# Editing a minibinder against a DUF4279 protein

The target is a DUF4279 domain-containing protein from Roseobacteraceae.

Target sequence: MTQLYHTATTAPAPLPHRIRLSDGRSRTDPASFTAEEIADAGYIASPPQPDHDPATQRLTWDGAAWGVEDIPVPDPVYRDLDSAALISLLETAGGMTPEQVVQSSNDPNLTYFWLLLKVSPFTSRANPKLPGALAGLDALGYLPNGSQAVLDGWPTA

Starting binder: SSLRELIEEEVEILVRIPKYMVRRSLKSFVAEVFGGKSFDPELFVPYVNVYHEVRNDWENGEISEDELKELLRQTLRGLVREAEEAQ

Predicted starting complex, target first:
Amino acid sequence: MTQLYHTATTAPAPLPHRIRLSDGRSRTDPASFTAEEIADAGYIASPPQPDHDPATQRLTWDGAAWGVEDIPVPDPVYRDLDSAALISLLETAGGMTPEQVVQSSNDPNLTYFWLLLKVSPFTSRANPKLPGALAGLDALGYLPNGSQAVLDGWPTA
Amino acid sequence: SSLRELIEEEVEILVRIPKYMVRRSLKSFVAEVFGGKSFDPELFVPYVNVYHEVRNDWENGEISEDELKELLRQTLRGLVREAEEAQ
Repeated sequence: MTQLYHTATTAPAPLPHRIRLSDGRSRTDPASFTAEEIADAGYIASPPQPDHDPATQRLTWDGAAWGVEDIPVPDPVYRDLDSAALISLLETAGGMTPEQVVQSSNDPNLTYFWLLLKVSPFTSRANPKLPGALAGLDALGYLPNGSQAVLDGWPTA
Repeated sequence: SSLRELIEEEVEILVRIPKYMVRRSLKSFVAEVFGGKSFDPELFVPYVNVYHEVRNDWENGEISEDELKELLRQTLRGLVREAEEAQ
């Protein structure tokens, strides 16, 4: 059971092997430090750490007291897709048939969408034009499973 | 030789050797104090770090050689105490 110490600016930790006293001297034998020397160097005995589940929680320090918080679950990182991979996703998740891919590629209402695919090396899931493009495919009857199915099926990195 | 004498001898060595020799010197010192018993290498890490800090203070003119030697005595006493507790 190692006593932890904090300062006005640092979180609780074991005492360092060197402390500096107010008169400019250092002490380097921690077992020999007196309570007066520890306080003079600016160290304050910390309260005991609270119980927590280290798999899902972590300790915090607010300058005076311990807290416990949940460890955030990271957001997914999505892969950028080239145009062939995006068309494959439209088929596998969106339910487009190869016939619908061909028909939509000739649809004059989708010329802009297909031009963007031709000139873009990759499409990000976060691309601000993607929701409108998927909605357009769906509204014209080319996307049987809908826009959300494509987004939900988007591969991670 | 008494522990005090061994500490004084090691202090004089630590002031003279190249800094990179400190870990080897501390291991030899602890081995001599404890009759050749070996210790976990992690035991020495904090003391190597303190040595570099106080040696640098001396080389930068922030402390005198007498202050350095006093800090090294304290450091070696702490190392011996921790080694005794580890066995």

All structures and binding outcomes here are computed, and none has been checked by experiment.

## E9R + R81K

Binder E9, in helix 1, has no stable target contact, while R81, in helix 4, forms a salt bridge with target D29 and rests against A31. The model suggests that this pair leaves affinity higher than before, and the candidate becomes the template. R9 stays clear of the target and K81 only grazes A31, so the contacts do not explain the gain.

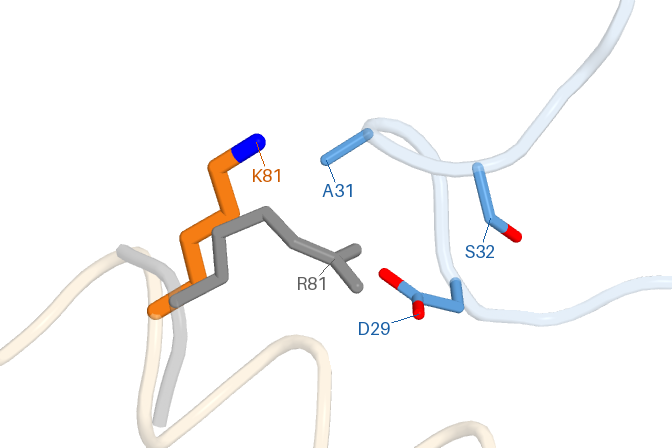
R81K beside target D29, A31 and S32, with the old side chain gray, the new one orange and target residues blue. Dashes in these pictures mark polar contacts in a single prediction; the text goes by what most predictions agree on, which may be fewer bonds.

## S38T + L71Y + T75L

Binder S38 sits in a loop without lasting target contacts. In helix 4, L71 lies against target S26, and both L71 and T75 make backbone hydrogen bonds to T28, with T75 adding a second bond. Per the model, these edits probably boost affinity, and all three enter the template.

Y71 adds a hydrogen bond to the target's S26 backbone, L75 keeps only its backbone bond, and binder Q74 now reaches target D29. T38 stays off the interface. Tyrosine's added bond may help, though no edit is isolated.

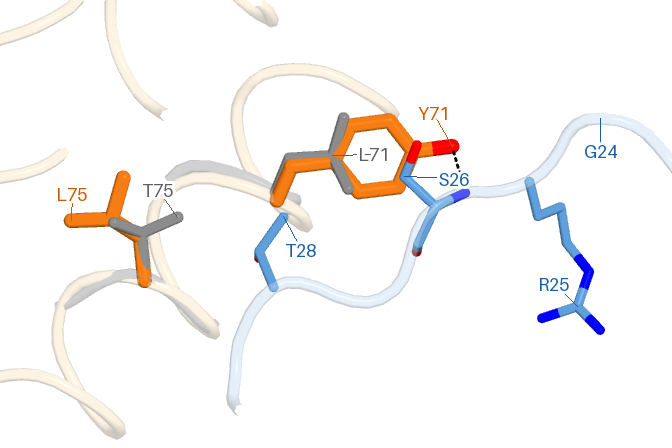
L71Y and T75L near target G24, R25, S26 and T28.

## D57F + Q74K + K81V

Binder D57, in helix 3, forms salt bridges with target R18 and R20. Q74 hydrogen-bonds to target R27 and the T28 backbone and also touches D29, while K81 meets A31. Here's what these edits do: they sharply lower predicted affinity, so the template stands. No reliable pose emerges. Removing an acid and placing lysine beside an arginine probably both suit this basic patch poorly.

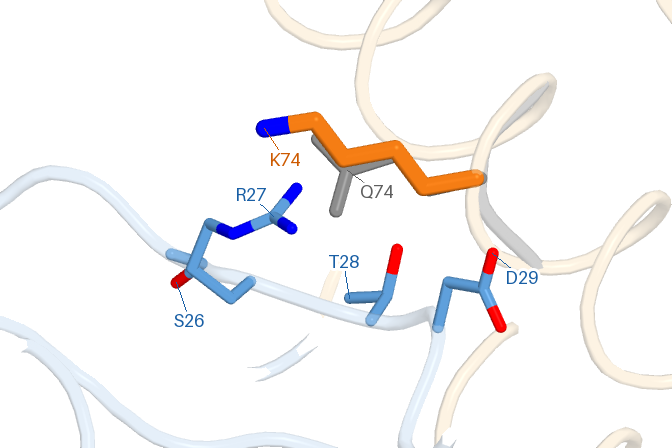
Q74K overlaid on the template's pose, with target S26 through D29.

## E53R + R77Q

Binder E53, in helix 3, pairs with target R18, and R77, in helix 4, brushes D29. The model suggests that these edits leave affinity far lower, and they are dropped. The binder's placement is uncertain, plausibly because R53 turns a charge attraction into repulsion.

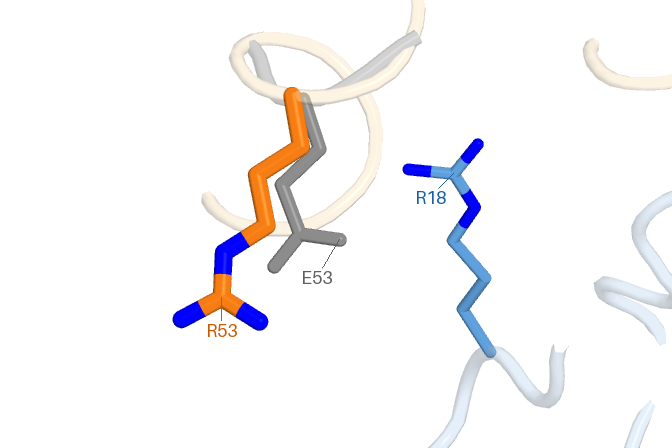
E53R overlaid on the template's pose, with target R18.

## E53R + D57M

Binder E53 and D57 together supply the salt bridges to target R18 and R20. Per the model, replacing both probably lowers affinity greatly, so neither edit is kept. No dependable pose is found, consistent with the arginines losing both acidic partners and facing another positive charge.

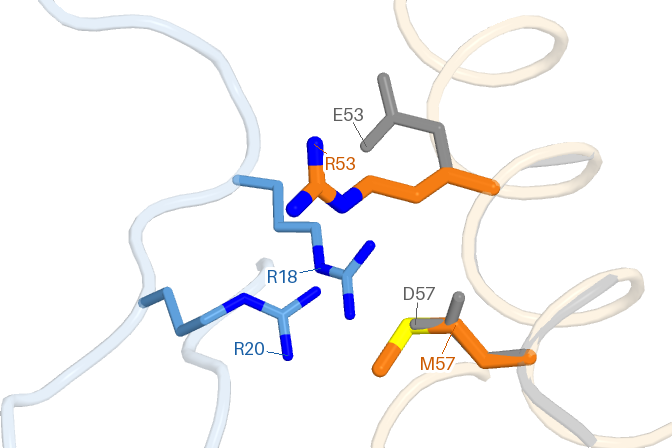
E53R and D57M overlaid on the template's pose, with target R18 and R20.

## V50A + R77E

Binder V50, in helix 3, nestles against target H17, R18 and T28, while R77 just reaches D29. Here's what the pair does: it cuts predicted affinity steeply, and the template is retained.

A50 loses T28, and E77 has no stable contact. Binder V54 leaves target R18 and Q74 leaves R27, although gains include a salt bridge from binder E62 to target R20. Alanine may underfill the site, or E77 may be repelled by target D29.

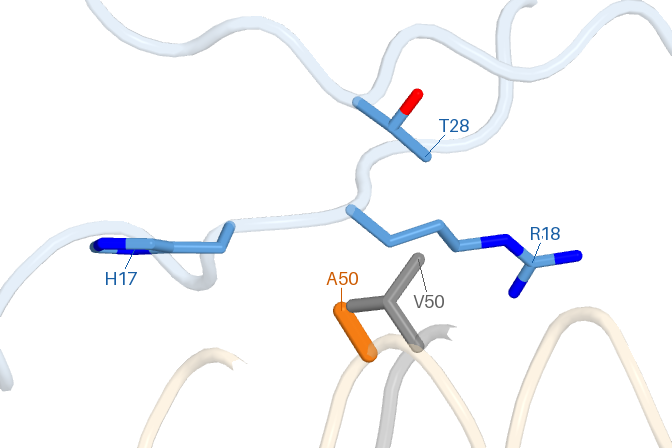
V50A with target H17, R18 and T28.

## Q74R + E82M

In helix 4, binder Q74 spans target R27 to D29, and E82 hydrogen-bonds to H17. The model suggests that these edits leave affinity much lower, and they are set aside. The binder adopts a different pose, with R74 against target M1 and A31, and M82 against L4 and Q49. Repulsion from target R27 and the lost H17 bond could each disfavor the earlier arrangement.

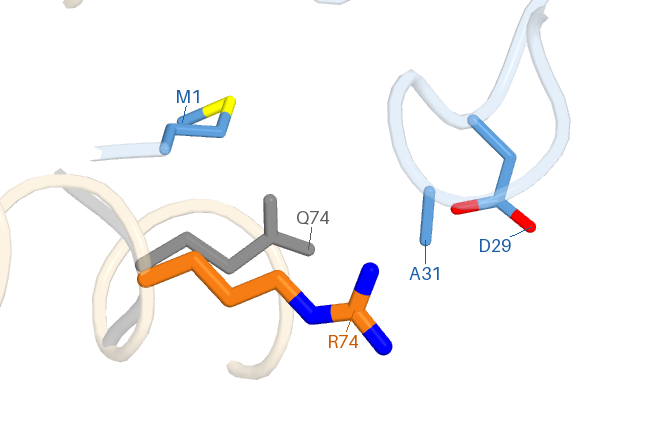
Q74R with the old binder overlaid on the new pose, showing target M1, D29 and A31.

## V50D + Q74L

Binder V50 provides nonpolar contact with target H17, R18 and T28, while Q74 hydrogen-bonds to R27 and T28. Per the model, this candidate probably loses much of its affinity, leaving the template unchanged. Its pose is unresolved. Aspartate may be costly to bury, and leucine cannot make glutamine's side-chain hydrogen bonds.

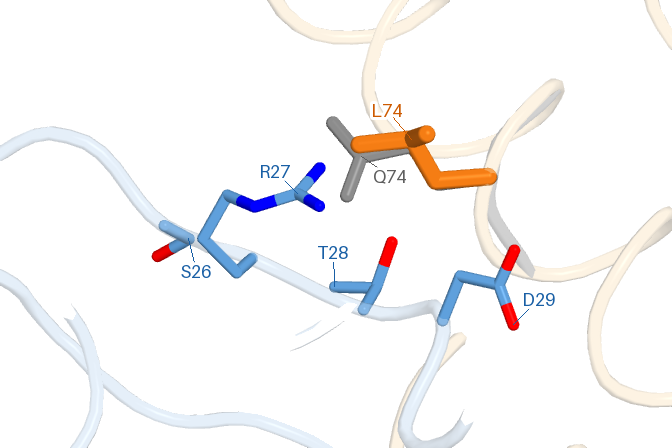
Q74L overlaid on the template's pose, with target S26 through D29.

## E53H + R77Q

Binder E53 is salt-bridged to target R18, and R77 lightly touches D29. Here's what these edits do: they reduce expected affinity markedly, and both are discarded. No convincing pose appears. Histidine, like arginine, lacks the negative charge that suits target R18, but both E53 losses in pairings with R77Q could also owe something to that edit.

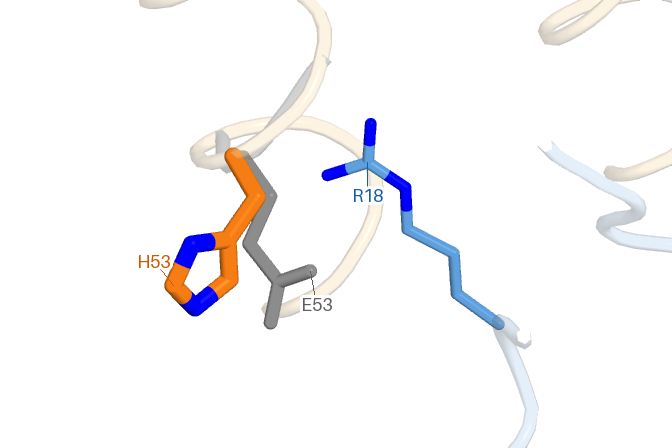
E53H overlaid on the template's pose, with target R18.

## D57N + L75F + K81R

Binder D57 bridges target R18 and R20, L75 makes a backbone bond to T28, and K81 contacts A31. The model suggests that this trio leaves affinity far lower, so the template stays. The complex is poorly defined. Since R81 is tolerated in the starting binder, the lost charge at 57 or added bulk at 75 seems the likelier cause.

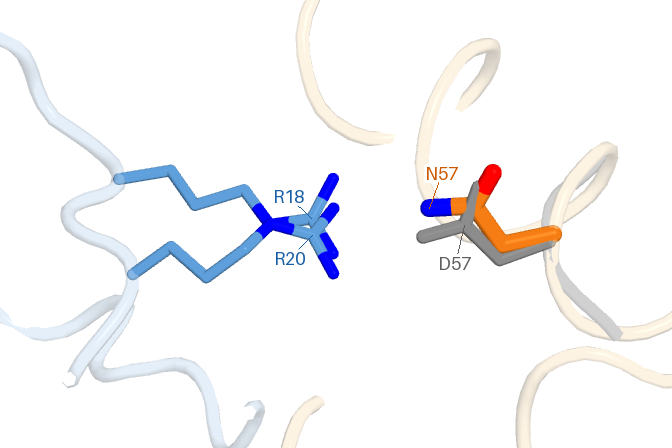
D57N overlaid on the template's pose, with target R18 and R20.

## Y71L + E82D

Binder Y71 hydrogen-bonds to the target's S26 backbone, and E82 to H17. Per the model, these edits probably lower affinity substantially, and neither is adopted. L71 still touches target S26 and bonds to T28 but loses the S26 bond, while the shorter D82 scarcely reaches H17. Either missing hydrogen bond could matter.

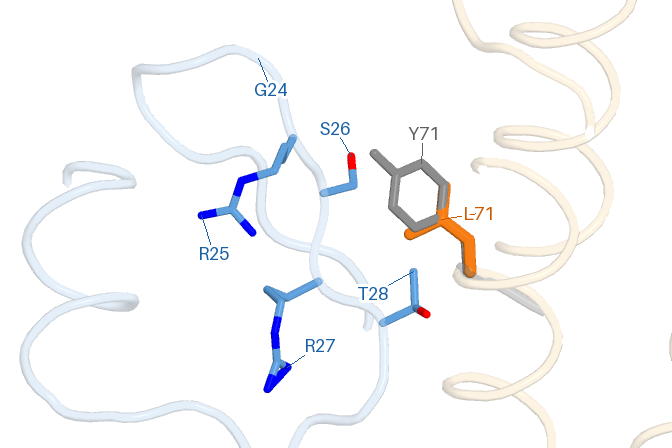
Y71L with target G24 through T28.

## Y47F + V50A

In helix 3, binder Y47 leans on target H17, and V50 contacts H17, R18 and T28. Here's what the pair does: it greatly lowers predicted affinity, so the template holds. No trustworthy pose results. This second loss involving V50A hints that valine's bulk matters, though removing tyrosine's hydroxyl may contribute.

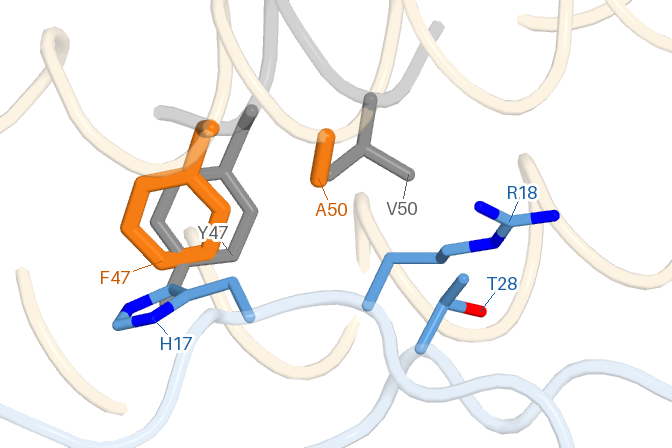
V50A and Y47F with target H17, R18 and T28.

## V54W + G78K + K81M

Binder V54, in helix 3, rests on target R18. In helix 4, G78 skims target D29 and K81 meets A31. The model suggests that these edits leave affinity much lower, and they are not carried forward. The binder has no settled placement, perhaps because tryptophan and lysine crowd spaces suited to small residues.

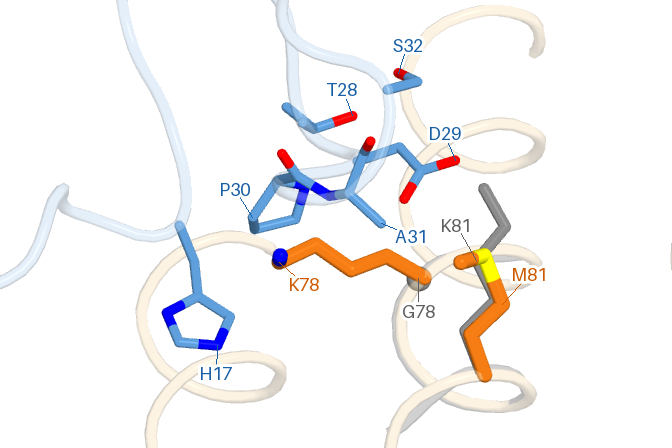
K81M and G78K overlaid on the template's pose, with target H17 and T28 through S32.

## Y47H + Q74E

Binder Y47 contacts target H17, while Q74 makes hydrogen bonds to R27 and the T28 backbone. Per the model, this pair probably boosts affinity, and it becomes part of the template.

H47 retains the H17 contact. E74 forms a salt bridge with target R27 and bonds to the T28 and D29 backbones, and binder K81 shifts from target A31 to D29. Glutamate plausibly helps by adding a complementary charge at glutamine's size, though H47 may share the credit.

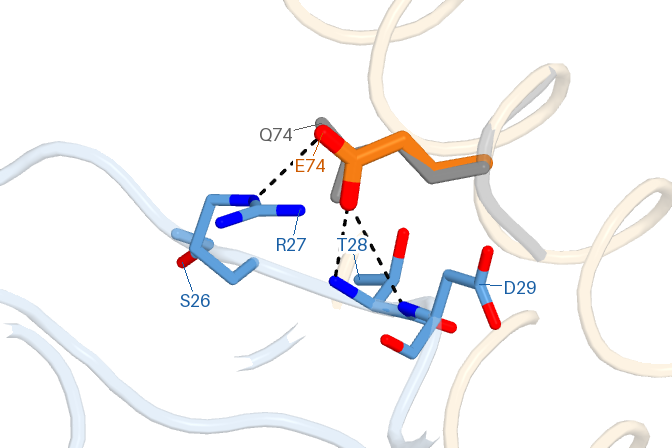
Q74E with target S26 through D29.

## Y71R + E74Y

Binder Y71 holds target S26 and T28, while E74 engages R27 and the neighboring backbone. Here's what these edits do: they sharply reduce predicted affinity, and the template is kept. The pose is uncertain. Tyrosine cannot replace the salt bridge, and R71 may be repelled by nearby target arginines.

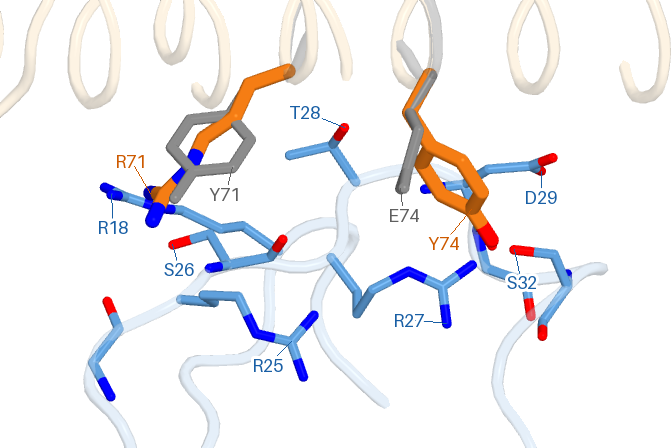
E74Y and Y71R overlaid on the template's pose, with target residues including R25, S26, R27 and T28.

## H47F + Y71L + L75I

Binder H47 touches target H17, Y71 bonds to S26 and T28, and L75 makes a backbone bond to T28. The model suggests that these edits leave affinity far lower, so they are dropped.

F47 still meets target H17, but L71 loses its S26 bond and I75 touches T28 without bonding. Binder E74 gains contacts with target T28 and D29, and K81 returns to A31. The two lost hydrogen bonds may outweigh those gains.

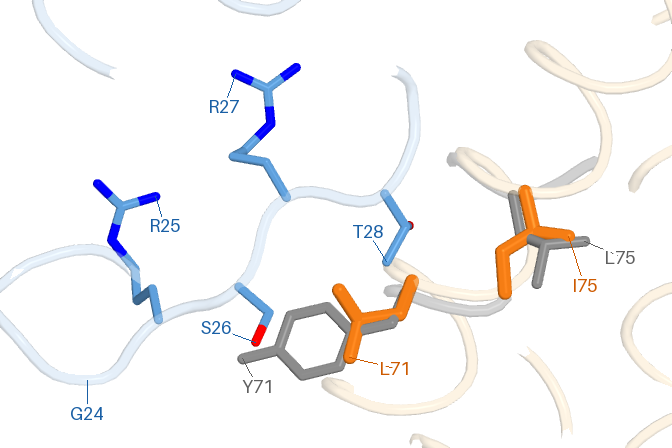
Y71L and L75I with target G24 through T28.

## The resulting design

The best design carries E9R + S38T + Y47H + L71Y + Q74E + T75L + R81K. It has a confidently modelled interface and is predicted to bind far better than the start.

Final binder: SSLRELIEREVEILVRIPKYMVRRSLKSFVAEVFGGKTFDPELFVPHVNVYHEVRNDWENGEISEDELKEYLRELLRGLVKEAEEAQ

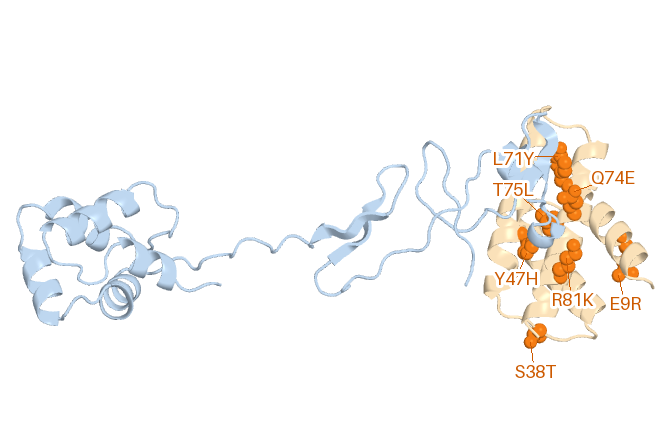
The final complex, with the target pale blue, the binder pale orange and side chains that differ from the start as orange spheres.

## What this target wants

The predictions favor acids facing the target's arginines: binder E53 at R18, D57 at R18 and R20, and E74 at R27. They also favor compact nonpolar residues at binder 50 and 54, with P46 and H47 against target H17.

Along helix 4, the preferred set has Y71 bonding to the target's S26 backbone, L75 keeping its backbone bond to T28, K81 pairing with D29, and E82 long enough to reach H17.

The predictions disfavor neutralizing or reversing the acids at 53 and 57, placing basic or bulky residues at 74, shrinking or charging V50, replacing Y71, and crowding 54 or 78. Every candidate combines edits, so these preferences for individual positions remain inferences.